# Nanobody substitutions against a Nitrospina carrier domain-containing protein

The target is a carrier domain-containing protein from Nitrospina sp., possibly a single domain of it.

Target sequence: MSNVEIDREKIVSELIHFFQTEFPNPGIELTRTSDLPSLFLIDSLRVLTTVIHLEQQFGISLVESDINADIFQNIESLTNFVLTKLSTT

Starting nanobody, numbered sequentially along the chain: QVQLVESGGGSVQAGGSLRLSCAASGKTSLIGTVGWFRQAPGKEREGVAALNVENGNTYYADSVKGRFTVSLDNAKNTVYLQMNSLKPEDTALYYCAAANRYIRGRRTEEAYGYWGQGTQVTVSA

Co-folded model of the target and the binder:
Amino acid sequence: MSNVEIDREKIVSELIHFFQTEFPNPGIELTRTSDLPSLFLIDSLRVLTTVIHLEQQFGISLVESDINADIFQNIESLTNFVLTKLSTT
Amino acid sequence: QVQLVESGGGSVQAGGSLRLSCAASGKTSLIGTVGWFRQAPGKEREGVAALNVENGNTYYADSVKGRFTVSLDNAKNTVYLQMNSLKPEDTALYYCAAANRYIRGRRTEEAYGYWGQGTQVTVSA
């Protein structure tokens, strides 16, 4: 039983803010399940920008195998990934 | 990622004051809360005060309320613990610690992933 709880909703809100600010797409309502590859992550530069942001904002490190369709599918999958990284030493 | 260095400890007579400093360096944007803890000889380490650096909220242990004040100097990346009306029972090794900005439950030491080495405070009768 853990006395420490990671603030999932804070991660979600900050990721949504990042995509809306860095990759503006007016007229698109970004939700937790919105498809990031088709709506926001349309090229490798955007993926790289996102990786750098994840590392800087959350203080985590990504390796090549972390950059995949399952993790980068939507806000929810990214949030779960960030939670996992924050939970490990 | 984050380094913390305490200073300002020393010896003082009961009723006196001291100000402790906690200078933060490294990836300080990761810090959500700075907490002060103390450990007297033969006792468990206990939380004394905390400051949420994002919203300014503070917390104090009952034993120090009204006597201790925590504050932040953003320009220096430094959190202070002003200790007034010191008592012999305040004698302890004082640590500053930092909790990641995504951690809830910042009142227990388990929430704090970054720790300083401690600074000694001795209060004589």
């Amino acid at each position: 039983m853990s006395n420490v709880e990671i603030d999932r909703e804070k991660i979600v809100s900050e990721l949504i803010h990042f995509f809306q600010t860095e990759f503006p797409n007016p007229g698109i309502e970004l939700t937790r399940t919105s498809d990031l590859p088709s709506l926001f992550l349309i090229d490798s530069l955007r993926v790289l920008t996102t990786v750098i942001h994840l590392e800087q904002q959350f203080g985590i490190s990504l390796v090549e195998s972390d950059i995949n369709a399952d993790i980068f599918q939507n806000i929810e999958s990214l949030t779960n990934f960030v939670l996992t990284k924050l939970s490990t030493t | 990622q984050v380094q913390l260095v305490e200073s300002g400890g020393g010896s003082v007579q009961a009723g006196g004051s001291l100000r402790l400093s906690c200078a933060a360096s490294g990836k300080t944007s990761l810090i959500g809360t700075v907490g002060w803890f103390r450990q007297a000889p033969g006792k468990e380490r206990e939380g004394v005060a905390a400051l949420n650096v994002e919203n300014g909220n503070t917390y104090y242990a009952d034993s120090v309320k009204g006597r201790f004040t925590v504050s932040l100097d953003n320009a220096k990346n430094t959190v202070y613990l002003q200790m007034n009306s010191l008592k012999p029972e305040d004698t302890a090794l004082y640590y500053c610690a930092a909790a990641n900005r995504y951690i809830r439950g910042r009142r227990t030491e388990e929430a704090y992933g970054y720790w300083g080495q401690g600074t000694q405070v001795t209060v004589s009768a």

All structures and binding effects described here are computed predictions, not laboratory measurements.

## Round 1: R101D+E110Q

In the binder's CDR3 loop, Arg101 forms a salt bridge with target Glu14 and a backbone hydrogen bond to target Lys10, despite their like charges. Binder Glu110 grazes target Asn3 and Val4.

After R101D+E110Q, the binder is predicted to bind far more loosely, so the start remains the working design. No reliable pose emerges. Asp101 might repel target Glu14, but neither substitution is isolated.

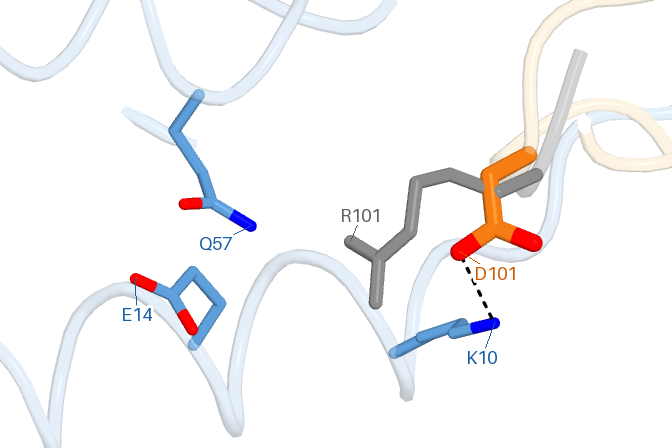
R101D near target Lys10, Glu14 and Gln57, with the old side chain gray, the new one orange and target residues blue. Here and below, any dashes link polar atoms that lie close in one sampled model; a bond that most other predictions lack is treated as absent in the text.

## Round 2: L30S+R104N

Leu30 in CDR1 rests against target Phe58 and Gly59. Arg104 in CDR3 forms salt bridges with target Glu5 and Asp7 and pairs backbones with Glu5.

The predicted outcome is a large loss of affinity, and both substitutions are dropped. The binder's placement becomes uncertain. Losing either a hydrophobic contact or the positive charge facing an acidic loop could be responsible.

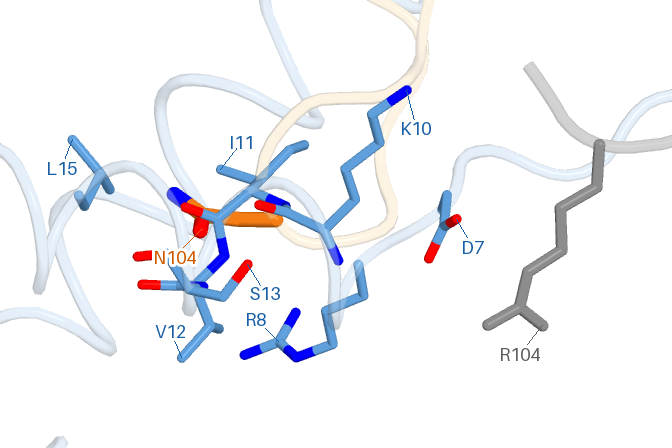
R104N overlaid on the earlier pose, with target Asp7, Arg8 and Lys10.

## Round 3: E54H+E110F

Glu54 in CDR2 forms a salt bridge with target Lys10, while binder Glu110 lies at the fringe by target Asn3 and Val4.

Computed affinity declines steeply from the working design, which stands. The complex has no dependable geometry. Histidine probably forfeits the salt bridge, and phenylalanine may fit the fringe poorly.

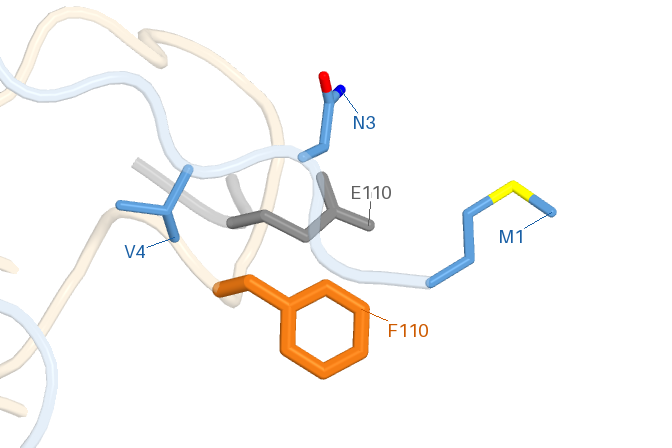
E110F with target Met1, Asn3 and Val4.

## Round 4: L30E+Y102F+A111P

Binder Leu30 covers target Phe58 and Gly59, and binder Ala111 brushes target Val4. Tyr102 in CDR3 nestles among the target's helical residues Lys10, Ile11, Glu14, Phe58 and Leu86, hydrogen bonding to Glu14, Gln57 and the Asp7 backbone.

Relative to the working design, this set greatly weakens the modelled association and is discarded. No trustworthy pose remains. A charge beside target Phe58, the missing hydroxyl or a proline-constrained loop could each contribute.

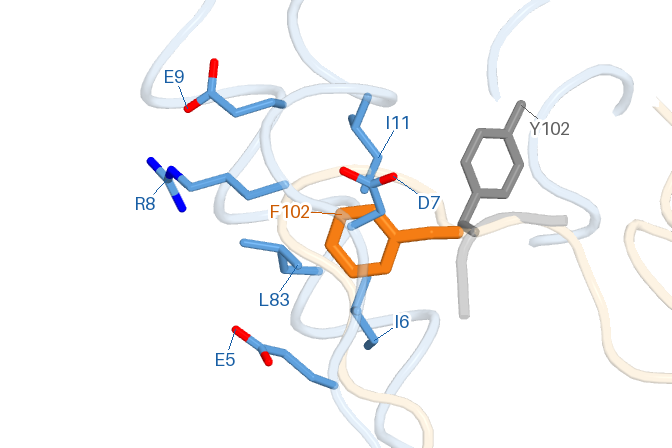
Y102F overlaid on the earlier pose, with target Ile6, Asp7 and Ile11.

## Round 5: I103M

Ile103 in CDR3 leans on Val4 and Ile6 in the target's N-terminal loop.

After I103M, the binder is expected to bind about as before, and isoleucine stays. Met103 contacts only target Ile6, suggesting some latitude in the shape of this hydrophobic side chain.

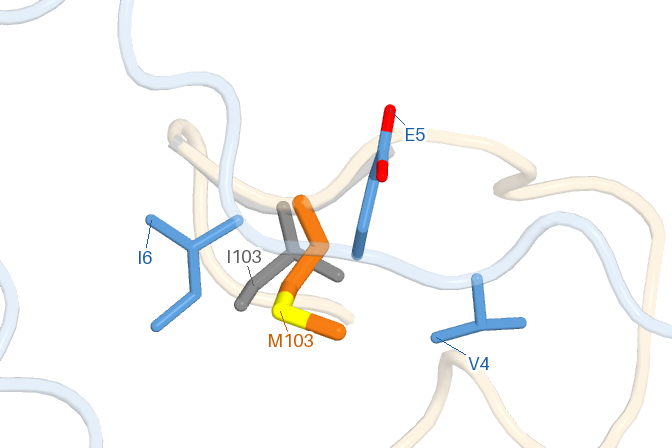
I103M with target Val4, Glu5 and Ile6.

## Round 6: A111I

Ala111 in CDR3 makes only glancing contact with target Val4.

The predicted outcome for A111I is a large loss of affinity, so alanine stays. The binder cannot be placed with confidence. So slight a contact does not explain the loss; a bulky, branched side chain may disturb the loop's shape.

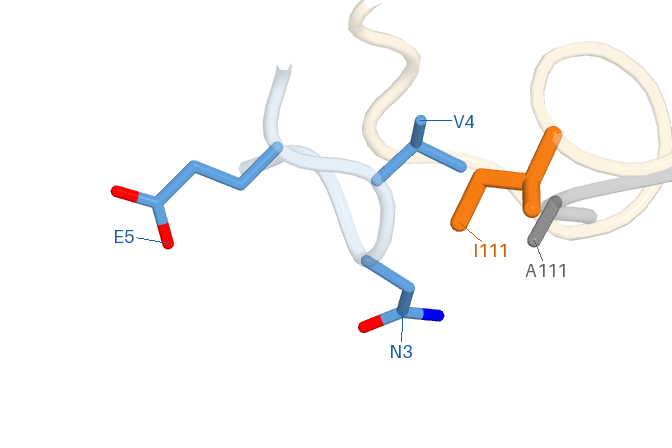
A111I overlaid on the earlier pose, with target Asn3, Val4 and Glu5.

## Round 7: Y102N+I103Y+R104D

Three consecutive binder residues change: Tyr102 against the target's helices, Ile103 against its Val4 and Ile6, and Arg104 against its Glu5 and Asp7.

Computed affinity falls far below that of the working design, and nothing is kept. No convincing complex forms. Plausibly, Asn102 gives up aromatic packing and Asp104 repels the acidic loop, though the three effects cannot be separated.

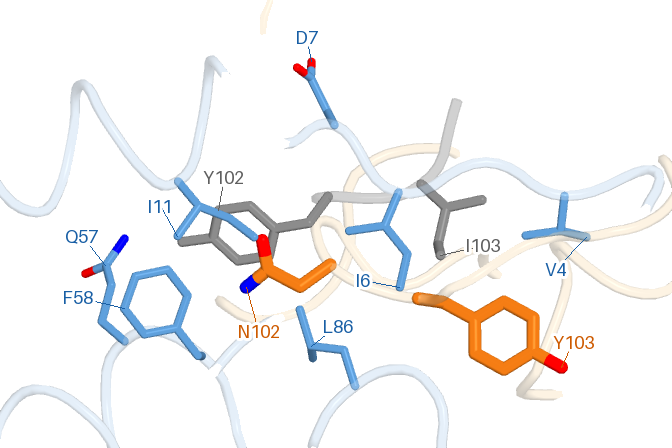
Y102N+I103Y overlaid on the earlier pose, with target Val4, Ile6, Ile11 and Phe58.

## Round 8: Y102A

This substitution removes the binder's Tyr102 ring from among target Lys10, Ile11, Glu14, Phe58 and Leu86.

Relative to the working design, Y102A sharply weakens the predicted association and is rejected. The pose is unresolved. As a lone substitution, it points to this side chain as an anchor whose space a methyl group cannot fill.

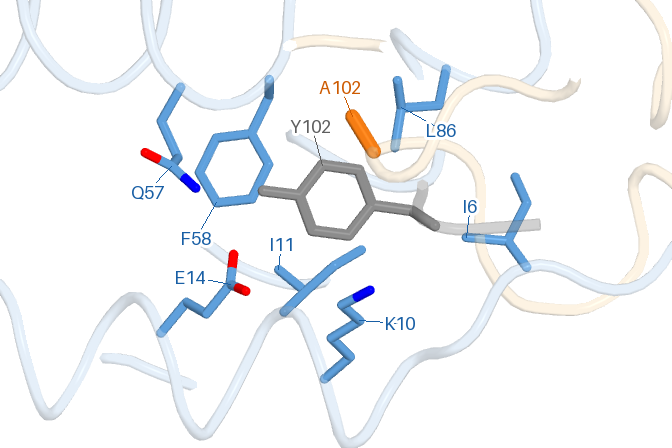
Y102A overlaid on the earlier pose, with target Ile11, Glu14, Phe58 and Leu86.

## Round 9: K27H

Lys27 in CDR1 has no consistent contact with the target.

After K27H, the binder is predicted to bind tighter, and this becomes the working design. His27 lies against target Gln56 and hydrogen bonds to its backbone. A compact ring probably settles at this helix end more readily than a flexible lysine.

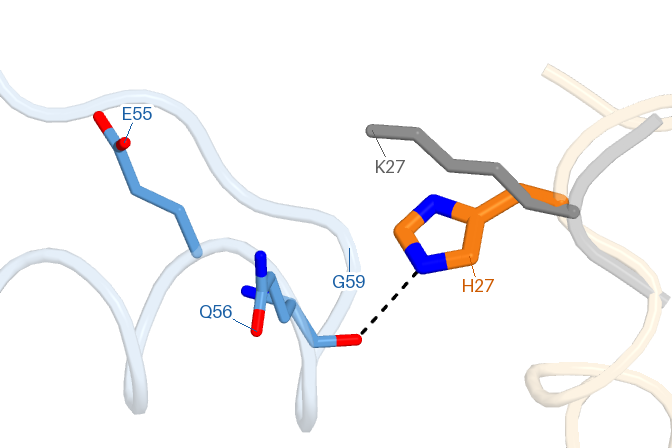
K27H with target Glu55, Gln56 and Gly59.

## Round 10: L30P+R101Q

Binder Leu30 touches target Phe58 and Gly59. Binder Arg101 pairs with target Glu14 but holds its positive charge near target Lys10.

The predicted outcome is a gain of affinity, and both substitutions carry forward. Pro30 keeps leucine's contacts. Gln101 loses the salt bridge but keeps the backbone bond to target Lys10, adding packing and another hydrogen bond there.

Elsewhere, binder Asn100 gains a hydrogen bond to the target's Phe58 backbone, and binder Tyr102 and Ile103 gain packing against target Gln57 and Ile6, respectively. Tyr102 loses its bonds to target Glu14 and the Gln57 backbone, as does binder His27 to the target's Gln56 backbone. Relieved repulsion or a stiffer CDR1 may explain the gain.

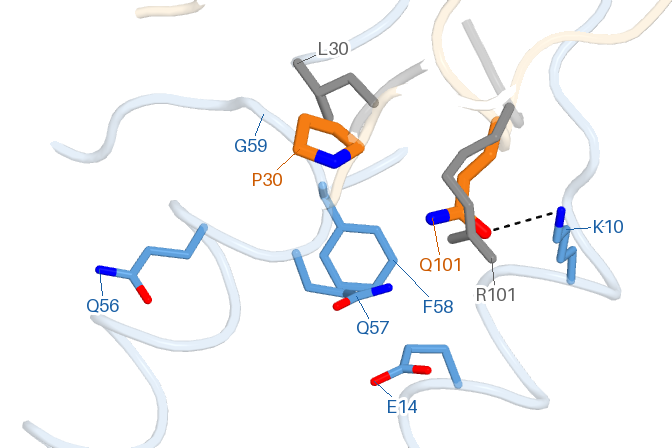
L30P+R101Q with target Lys10, Glu14, Phe58 and Gly59.

## Round 11: Y102F

Binder Tyr102 now sits against target Lys10, Ile11, Gln57 and Phe58, with a hydrogen bond to Gln57.

Computed affinity drops far below that of the working design, so tyrosine stays. Phe102 keeps the backbone bond to target Asp7 and most of the packing, but trades target Gln57 for Glu14. Binder Glu110 gains a hydrogen bond to target Asn3. The hydroxyl appears important in this sequence background.

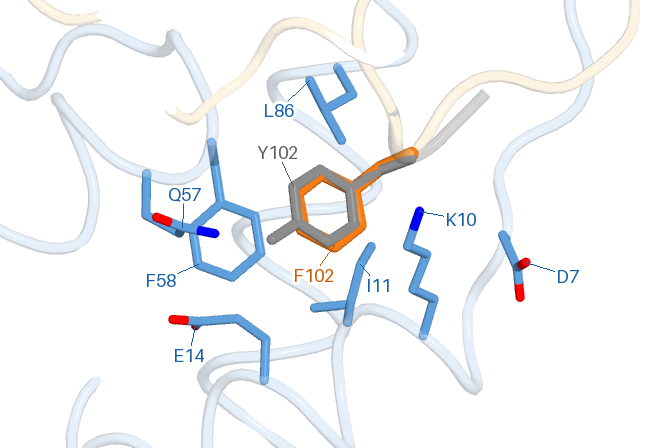
Y102F with target Lys10, Ile11, Glu14, Gln57 and Phe58.

## Round 12: R104K

Binder Arg104 makes salt bridges to both Glu5 and Asp7 of the target.

Relative to the working design, R104K leaves the modelled association essentially unaltered and is not adopted here. Lys104 retains the packing, backbone bond and bridge to target Glu5, losing only the Asp7 bridge. A long, positive side chain seems sufficient.

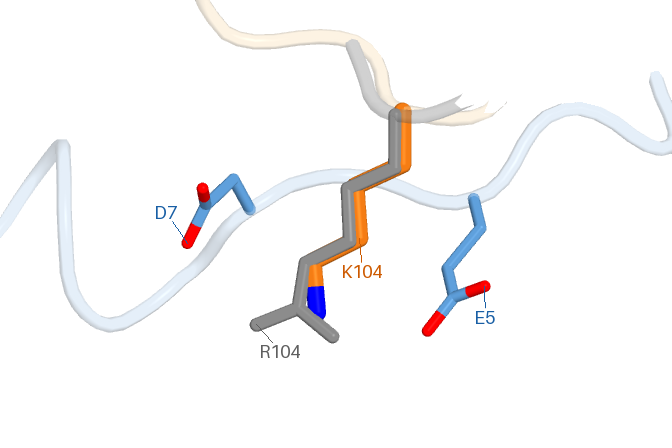
R104K with target Glu5 and Asp7.

## Round 13: H27L+E54T+Q101Y

Binder His27 rests on target Gln56, while binder Glu54 and Gln101 both engage target Lys10.

After these substitutions, the binder is expected to bind much more loosely, and none is kept. Its position is undetermined. Replacing two partners of target Lys10 is a plausible cause, though Leu27 may contribute.

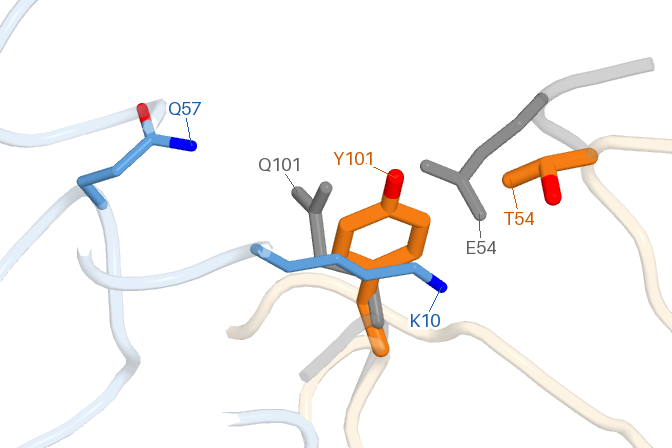
Q101Y+E54T with target Lys10 and Gln57.

## Round 14: R104K+E110Q+Y114W

Binder Arg104 bridges target Glu5 and Asp7. Further along CDR3, Glu110 skims target Val4 and Tyr114 skims target Gly59.

The predicted outcome is a gain of affinity, and all three enter the working design. Lys104 bridges only target Glu5, while Gln110 and Trp114 remain marginal. Binder His27 gains a hydrogen bond to target Gln56, binder Ser29 meets target Gln57, and binder Ile103 leaves target Ile6. Since R104K alone is neutral, the gain probably involves one or both of the others, perhaps indirectly, as their own contacts do not explain it.

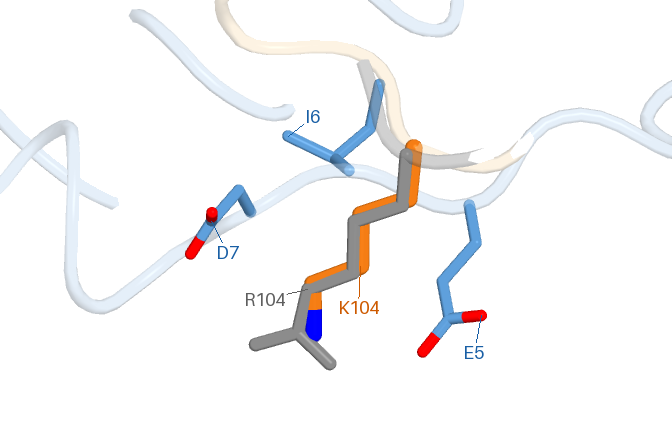
R104K with target Glu5, Ile6 and Asp7.

## Round 15: Q101R+Y102F+R107T

Binder Gln101 and Tyr102 hydrogen bond to target Lys10 and Gln57, respectively. Arg107 in CDR3 has no lasting target contact.

Computed affinity shows no real departure from the working design, which is retained. Arg101 recovers the bridge to target Glu14 and again sits near Lys10. Phe102 loses target Gln57, and Thr107 stays unengaged. Given the cost of Y102F in round 11, the restored bridge may compensate, but Thr107 or the changed background could too.

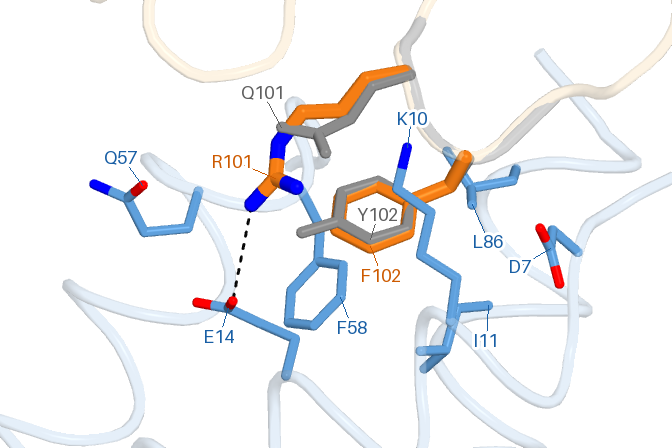
Y102F+Q101R with target Lys10, Glu14, Gln57 and Phe58.

## Round 16: Y102P

Binder Tyr102 pairs backbones with target Asp7 while its ring lies against the target's helices.

Relative to the working design, Y102P severely weakens the predicted association and is dropped. No credible pose results. Proline lacks both an aromatic ring and a backbone NH, so it probably disrupts both interactions.

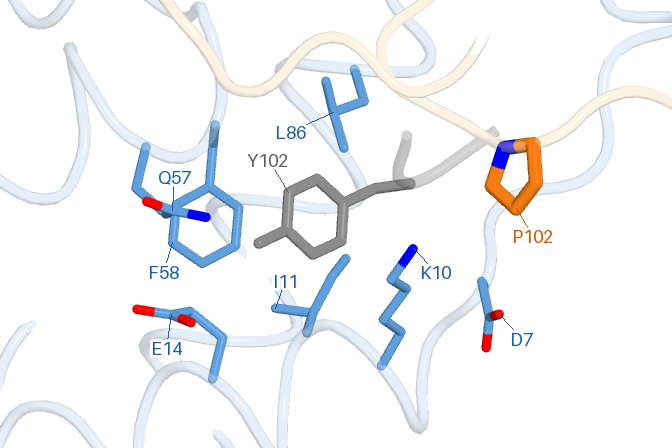
Y102P overlaid on the earlier pose, with target Asp7, Ile11, Gln57 and Phe58.

## Round 17: P30V+Y102R+I103P

Binder Pro30 contacts target Phe58 and Gly59. In CDR3, Tyr102 occupies the site by target Ile11 and Phe58, and Ile103 touches target Val4.

After these substitutions, the binder is predicted to bind far more loosely, and the working design stands. The binding mode is unclear. Arginine may suit the partly hydrophobic site poorly, and Pro103 may distort the neighbouring backbone bonds, but no substitution is isolated.

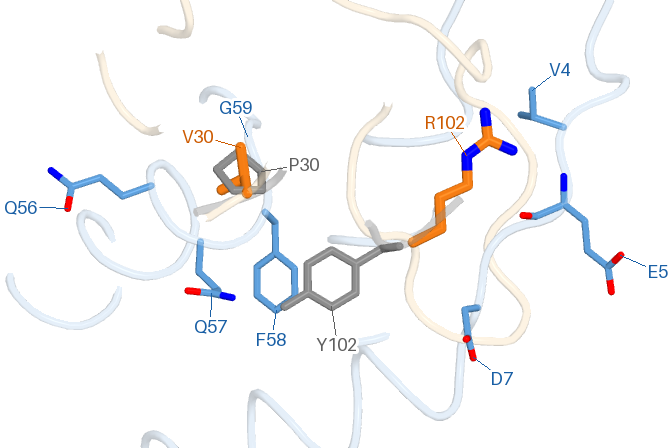
Y102R+P30V overlaid on the earlier pose, with target Asp7, Gln57, Phe58 and Gly59.

## Final design: K27H+L30P+R101Q+R104K+E110Q+Y114W

The best design is that of round 14. It is predicted to bind far better than the start, with a confidently modelled interface.

Final sequence: QVQLVESGGGSVQAGGSLRLSCAASGHTSPIGTVGWFRQAPGKEREGVAALNVENGNTYYADSVKGRFTVSLDNAKNTVYLQMNSLKPEDTALYYCAAANQYIKGRRTEQAYGWWGQGTQVTVSA

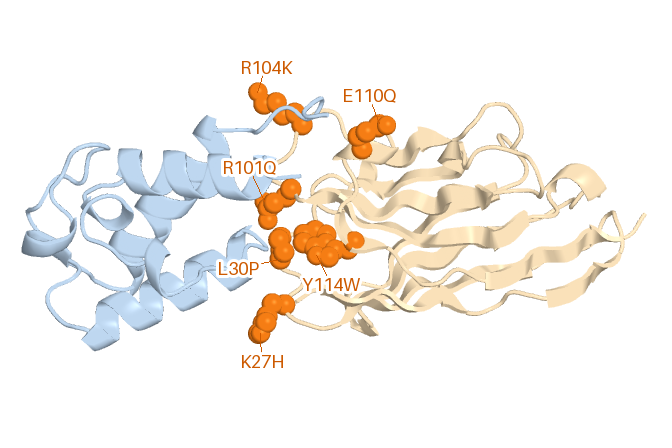
The final complex, with the target pale blue, the binder pale orange and side chains that differ from the start as orange spheres.

## What this target wants from a binder

The predictions favor an aromatic anchor at binder position 102, against target Lys10, Ile11 and Phe58. Tyrosine, which also bonds to target Gln57, is the safer choice, as phenylalanine is tolerated in only one combination. Binder positions 102 and 104 hold the target's N-terminal loop through backbone hydrogen bonds, supported by isoleucine or methionine at 103 and lysine or arginine at 104.

Around target Lys10, they favor binder Glu54 and Gln101. Along target Gln56 to Gly59, they favor binder His27 and a nonpolar residue such as proline at 30. Of these four, only His27 is tested alone. Binder Gln110 and Trp114 accompany a predicted gain without a clear contact role.

The predictions argue against alanine or proline at binder position 102 and isoleucine at 111. Less directly, from combined substitutions, they discourage acidic residues at 101 and 104, polar residues at 30, and losing the charge at 54 or 104.